Interviewer: How does an antibody grip a surface that mixes exposed tyrosines and leucines with polar side chains and backbone? That is the problem this site on a DUF3219 family protein from Bacillales poses.

Target: MAKQVILNGNRIDVYNYKEETVAEKGEQAIHLSFDFKVSHQEYHDITTLLYDLYFDVSVPEDALEFRGMIDKYYTSLTNLYEEDAVGEFHLELKETDGEED

Starting antibody Fv: VH: EVQLVESGGGLVQPGRSLRLSCTTSGFTHPLTTDSWFRQAPGKGLEWVGFIRDKAAGYTAEYAAFVKGRFTISRDDSRSIAYLQMTSLKPEDTAVYYCSRTHRFHPEFEYWGQGTLVTVSS VL: DILMTQTPLSLSVTPGQPASISCKSSQSIVNQFGVTLLYWYLQKPGQSPQLLIYEVSKRASGVPERFSGSGSGTDFTLKIRRVEAEDVGVYYCMQSLQTPYTFGQGTKVEIK

Predicted complex (target, then binder):
Amino acid sequence: MAKQVILNGNRIDVYNYKEETVAEKGEQAIHLSFDFKVSHQEYHDITTLLYDLYFDVSVPEDALEFRGMIDKYYTSLTNLYEEDAVGEFHLELKETDGEED
Amino acid sequence: EVQLVESGGGLVQPGRSLRLSCTTSGFTHPLTTDSWFRQAPGKGLEWVGFIRDKAAGYTAEYAAFVKGRFTISRDDSRSIAYLQMTSLKPEDTAVYYCSRTHRFHPEFEYWGQGTLVTVSS
Amino acid sequence: DILMTQTPLSLSVTPGQPASISCKSSQSIVNQFGVTLLYWYLQKPGQSPQLLIYEVSKRASGVPERFSGSGSGTDFTLKIRRVEAEDVGVYYCMQSLQTPYTFGQGTKVEIK
């Protein structure tokens, strides 16, 4: 299923997308989990994006918008032997309880 | 302005323990790695190990010479990284440096001034 | 472990003349995102290391244009177009593709 997640206006095609609502301190909070591929040409822009503290998150297919932050991340190796191989990122985003700024 | 300050160095006897601290200020990016390096007198630079940020699970890695004797930890609420050293040997004598870098760009741009550890009877 | 081999280990240079330092890695140091993780540091006498060059050829903030890095594969070079007195110290190349992160042996640069 092709799906897009928009982070601070940057569109990312994702897979293994999961959307949950979790209880945190008696409040419901959105949690997203997904994977995406990053080419050599995209690496700098993507890693610079991931340095933001907070994200305006949009998932257009689900009419979902919220402000979030990175909860967990990792990169998965596809093959270090292949010099032109694309990399893979896993991100987990959680809704923040702050809405200003 | 990013600043790192190492502390806790000194003279210790072989077999004893010492904890080094690295206080970081001015580093605004959330996804980081705190590394320790060392330099024996008159020798080259050597990586000791690192610890990753909370979002990466505080996972840590160490050089082989550590052999379970050193542990790196961090306290983000105080902006301090630690190097807990145990079973110290004379060959651990060195100036120890900490460095904080971005998780995806391990450039090691920011270094402290270093703290000397001397392991001798 | 990835071995980083620097040549020469010592340079004596007349002020205003060029200097060139070679660094060879024992294997590829390109990550899964296509970035070559090769760095150059200068350690001036009595000081902590200072980043000069990251990702083979990119100058760190505040580093003079006389410093340049180049290379591909496993062969890398740091060049100083015109050596100045403040450039004295030990230069290290370093890789951060995989742990343990490893440095070259260092190249001591002196003014003649």

Designer: It has to cover the greasy parts while giving buried polar groups hydrogen-bond partners. Every structure and outcome here is predicted, and none is measured. Numbering runs sequentially along each chain, without an antibody scheme. Each trial is compared with the reference, the best design so far.

Interviewer: True or false: heavy F104W and the reference are predicted to bind about equally.

Designer: False, the variant is predicted to bind worse. Heavy Phe104, in CDR-H3, nestles among target Thr47, Leu50, Tyr73, Thr75 and Phe89, and its backbone hydrogen-bonds to Tyr43. Tryptophan yields no reliable pose, perhaps because it outgrows that pocket.

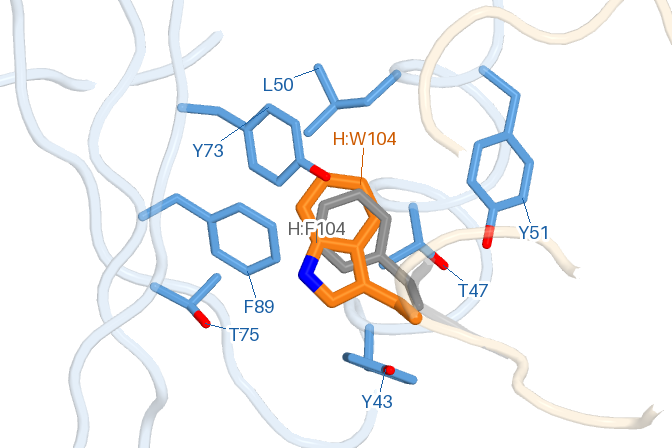
Heavy F104W near target Leu50, Tyr73 and Phe89, with the old side chain gray, the new orange and the target blue. Each close-up shows one of several predicted models, with close polar atoms joined by dashes; a bond that most other predictions lack is treated as absent in the text.

Interviewer: Does heavy R103L + light S28A improve predicted binding?

Designer: No, it worsens it. Heavy Arg103 lies against target Tyr73 and hydrogen-bonds to it, while light Ser28 has no steady contact. The variant's placement is uncertain. Leucine's side chain cannot make that bond, a plausible cost, though neither substitution is tested alone.

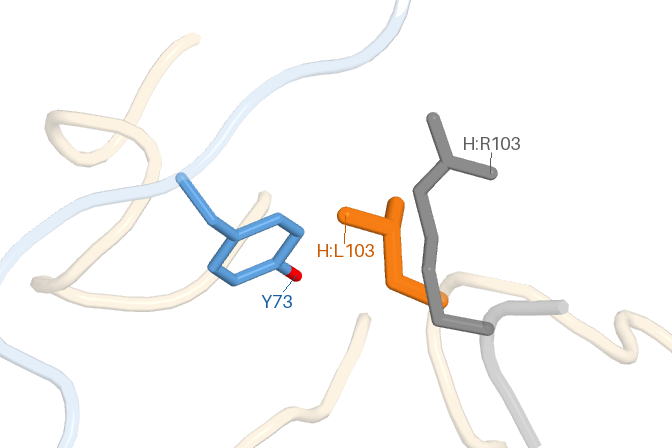
Heavy R103L beside target Tyr73.

Interviewer: Is heavy H105F + light G34A expected to make it stickier?

Designer: No, much less sticky, with no dependable pose. Heavy His105 hydrogen-bonds to Thr47 and Tyr51 on the target helix, and the backbone of light Gly34 bonds to target His40. Phenylalanine lacks histidine's polar atoms, and alanine may strain CDR-L1. Either could be responsible.

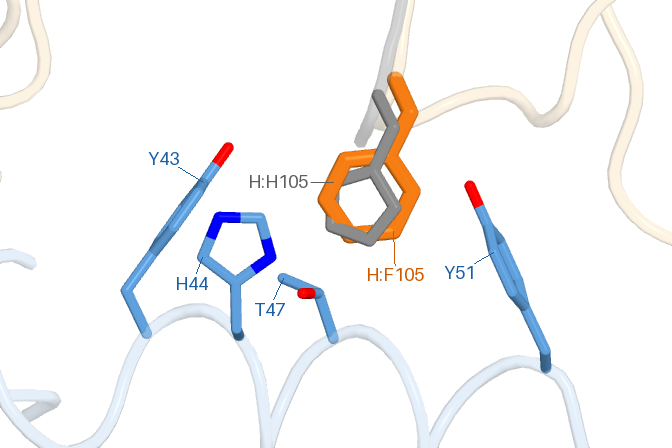
Heavy H105F near target Thr47 and Tyr51.

Interviewer: Does heavy F104I make a weaker predicted binder?

Designer: Yes, weaker, and the model cannot settle on a pose. Isoleucine is hydrophobic but branched, so I infer that the pocket around target Leu50 and Phe89 selects for shape too.

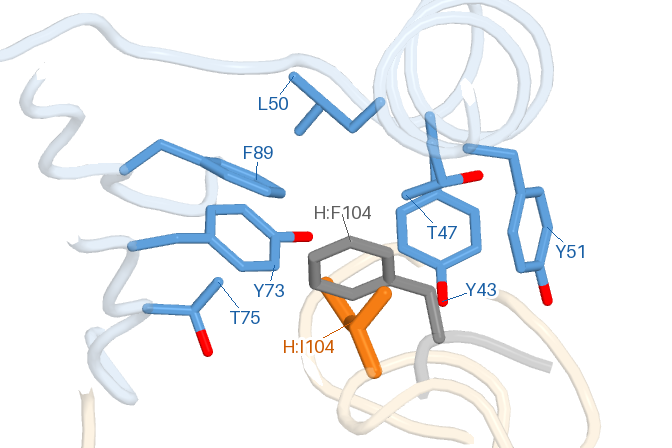
Heavy F104I near target Leu50, Tyr73 and Phe89.

Interviewer: Is heavy H105P + light Q32F likely to harm binding?

Designer: Yes, the predicted harm is large. Light Gln32, in CDR-L1, hydrogen-bonds to target Thr75 and touches Leu80. Neither new side chain can hydrogen-bond, and proline may also distort CDR-H3. Without a trustworthy pose, these remain guesses.

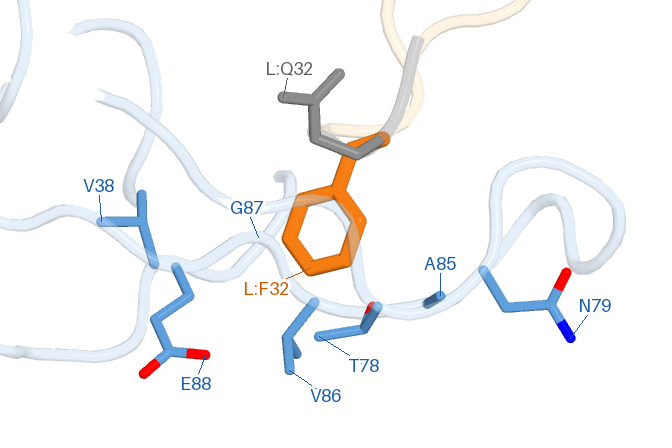
Light Q32F, laid onto the earlier design's pose, near target Val86, Gly87 and Glu88.

Interviewer: Is heavy F104M + light F33N predicted to bind more tightly or more loosely?

Designer: Far more loosely, with no clear pose. Light Phe33 rests against target Val38, Tyr43, Thr75, Gly87 and Phe89. The pair removes both rings bordering Phe89, probably dismantling the interface's hydrophobic core.

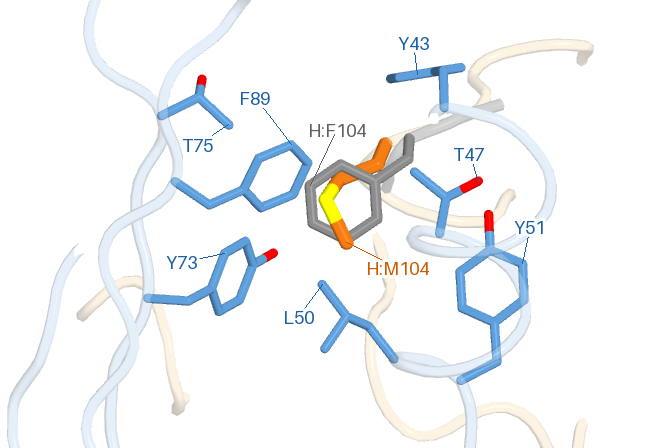
Heavy F104M, laid onto the earlier design's pose, near target Leu50, Tyr73 and Phe89.

Interviewer: True or false: heavy R103S + light Q32S leaves predicted binding about equal.

Designer: False, it is predicted to bind far better and becomes the reference. Heavy Ser103 keeps a hydrogen bond to target Tyr73 without arginine's packing. Light Ser32 trades the Thr75 and Leu80 contacts for a backbone-to-backbone bond with target Gly87. Heavy Phe104 adds packing and a backbone bond to Tyr51. Smaller polar residues may let the loops seat closer, but the credit belongs to the pair.

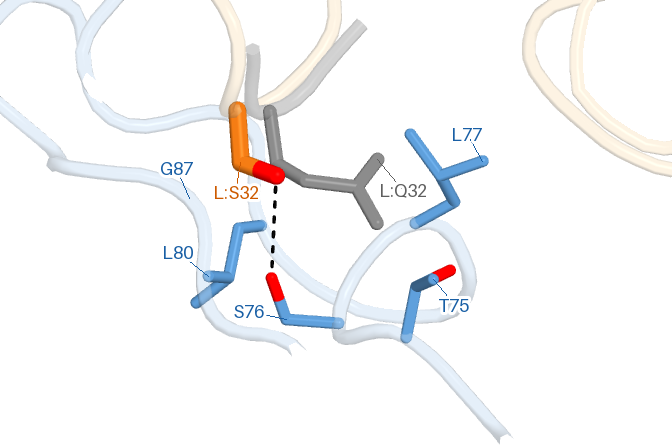
Light Q32S near target Thr75, Ser76, Leu80 and Gly87.

Interviewer: Would heavy F104H improve predicted binding?

Designer: No, it makes it much worse and leaves the pose unresolved. Histidine is flat but smaller and more polar, so it presumably suits target Leu50, Tyr51 and Phe89 less well than phenylalanine does.

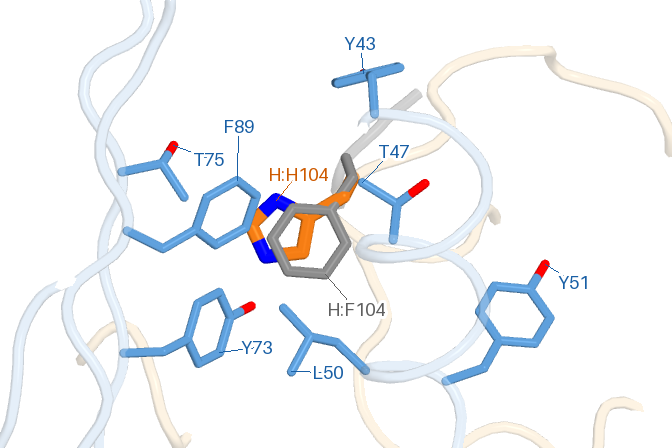
Heavy F104H near target Leu50, Tyr51 and Phe89.

Interviewer: Does light V35S make the modelled binder stickier?

Designer: No, far less sticky, with no convincing pose. Light Val35 leans on target Tyr43. Serine offers little nonpolar surface for that ring and may also support CDR-L1 less well.

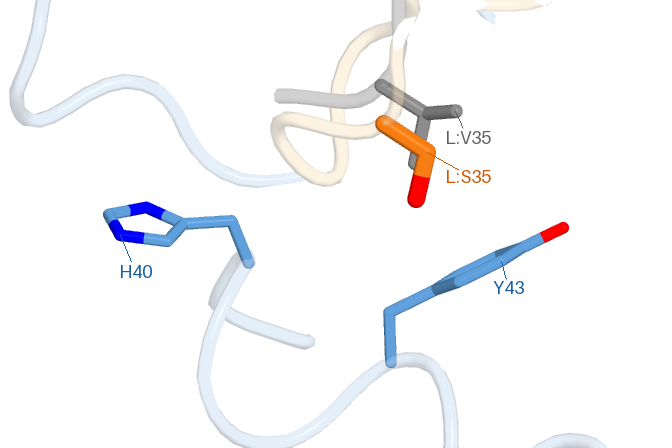
Light V35S near target His40 and Tyr43.

Interviewer: Does heavy H29N weaken predicted binding?

Designer: No, it strengthens it, and we carry it forward. In the reference, heavy His29 in CDR-H1 has no steady contact. Asparagine hydrogen-bonds to the backbone of target Tyr51, probably because its amide fits there better. Heavy Leu31 also gains target Leu53, while light Phe33 loses Thr75.

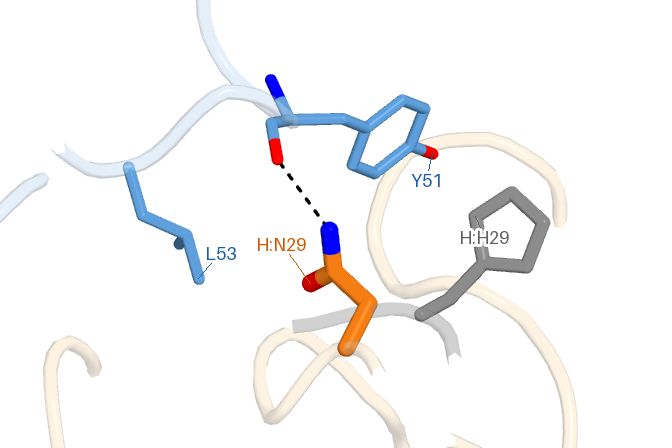
Heavy H29N near target Tyr51 and Leu53.

Interviewer: Is heavy A55P + heavy H105L likely to be harmful?

Designer: Yes, predicted binding falls. In CDR-H2, heavy Pro55 keeps alanine's packing and backbone bond with target Tyr73. Heavy Leu105 lies against target Tyr43, His44 and Thr47 but gives up histidine's hydrogen bond to Tyr51. I suspect that loss, without being able to exclude the proline.

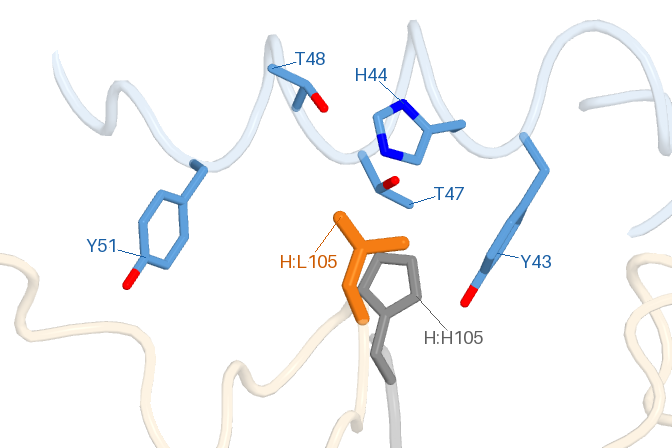
Heavy H105L near target Tyr43, His44, Thr47 and Tyr51.

Interviewer: Tighter or looser in the prediction: light G34N?

Designer: Looser. Light Gly34 only grazes target His40 in this reference, whereas asparagine packs against it and makes a backbone hydrogen bond. Those contacts don't explain the decline. The loop may simply prefer glycine's flexibility.

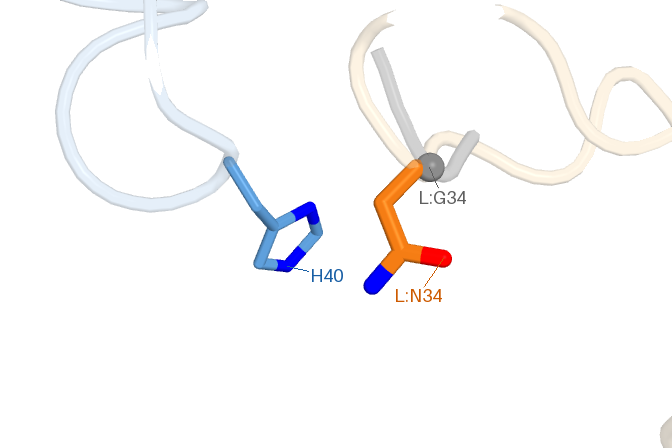
Light G34N beside target His40.

Interviewer: True or false: heavy H105E + light T99N is predicted to match the reference.

Designer: False, it is predicted to bind better and becomes the reference. Heavy Glu105 leaves target Tyr51, packs along Tyr43, His44 and Thr47, and hydrogen-bonds to the last two. Leucine touched the same residues without those bonds, suggesting the carboxylate helps. Light Asn99, in CDR-L3, loses threonine's faint touch on target Leu80, while light Phe33 picks up Thr75 and Glu88. The substitutions' separate effects are unknown.

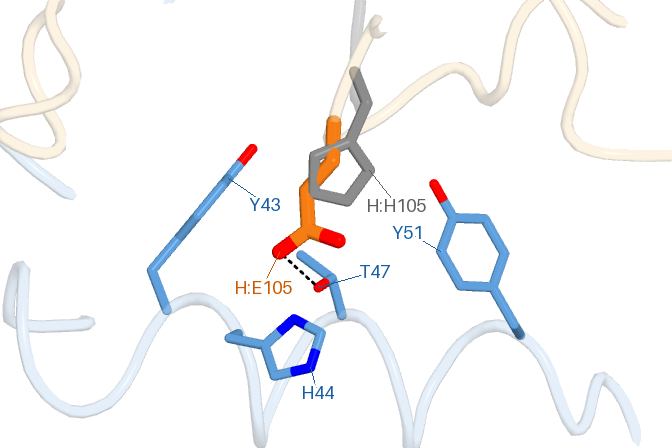
Heavy H105E near target Tyr43, His44, Thr47 and Tyr51.

Interviewer: Does heavy T32S + light Q98E improve predicted binding?

Designer: No, it stays roughly where it was, so the reference stands. Neither position steadily contacts the target before or after, and the minor contact shifts elsewhere apparently make little net difference.

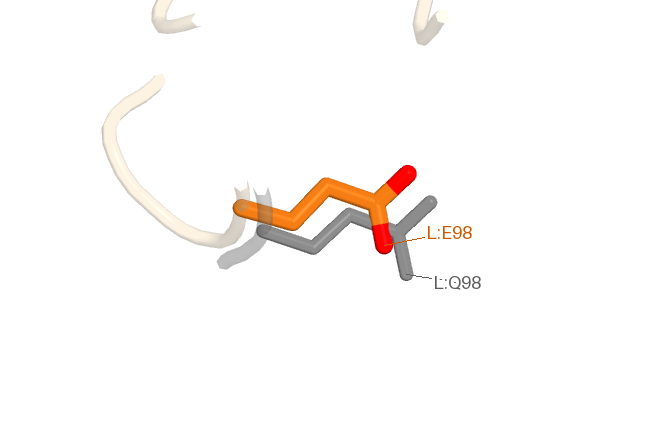
Light Q98E, with no target residue close enough to draw.

Interviewer: Is heavy E105S + light S32Q expected to be stickier?

Designer: No, less sticky. Heavy Ser105 touches only target Tyr51, probably being too short to bond with His44 and Thr47. Light Gln32 keeps the Gly87 backbone bond and swaps a hydrogen bond to target Ser76 for one to Thr75. Heavy Phe104 loses both backbone bonds, suggesting the pair unsettles CDR-H3.

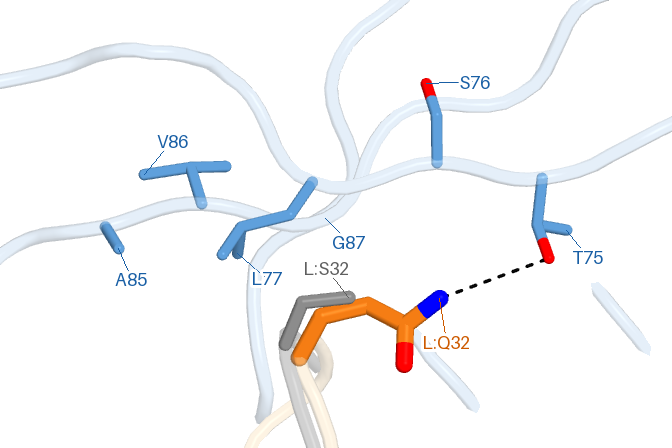
Light S32Q near target Thr75, Ser76, Leu77 and Gly87.

Interviewer: Which design comes out best overall?

Designer: The one with heavy H29N + R103S + H105E and light Q32S + T99N. It is predicted to bind far better than the start, with a confidently modelled interface.

Final design: VH: EVQLVESGGGLVQPGRSLRLSCTTSGFTNPLTTDSWFRQAPGKGLEWVGFIRDKAAGYTAEYAAFVKGRFTISRDDSRSIAYLQMTSLKPEDTAVYYCSRTHSFEPEFEYWGQGTLVTVSS VL: DILMTQTPLSLSVTPGQPASISCKSSQSIVNSFGVTLLYWYLQKPGQSPQLLIYEVSKRASGVPERFSGSGSGTDFTLKIRRVEAEDVGVYYCMQSLQNPYTFGQGTKVEIK

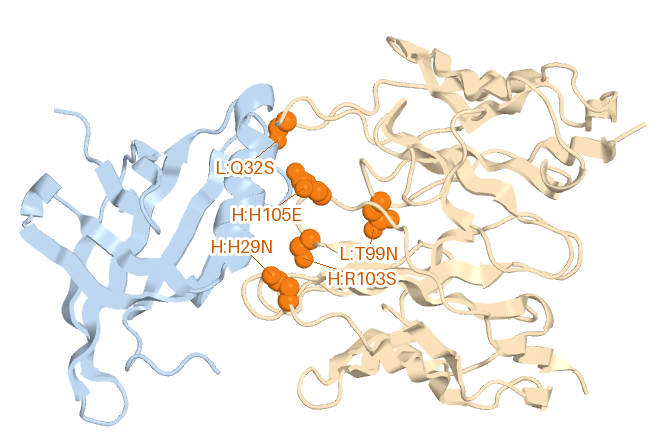
The final complex, with the target pale blue, the binder pale orange and side chains that differ from the start as orange spheres.

Interviewer: What does this target want from a binder?

Designer: The predictions favor a hydrophobic core of heavy Phe104, light Phe33 and light Val35 against target Tyr43, Leu50 and Phe89. Heavy Asp53, Ala55 and Ala56 hold target Tyr73. Around that core they favor polar residues of suitable length: heavy Asn29 for the Tyr51 backbone, heavy Glu105 for His44 and Thr47, and serines at heavy 103 and light 32, though those last three are supported only by paired substitutions.

They argue against replacing heavy Phe104 or light Gly34, making light 35 small and polar, and, less certainly, putting a nonpolar or very short side chain at heavy 105.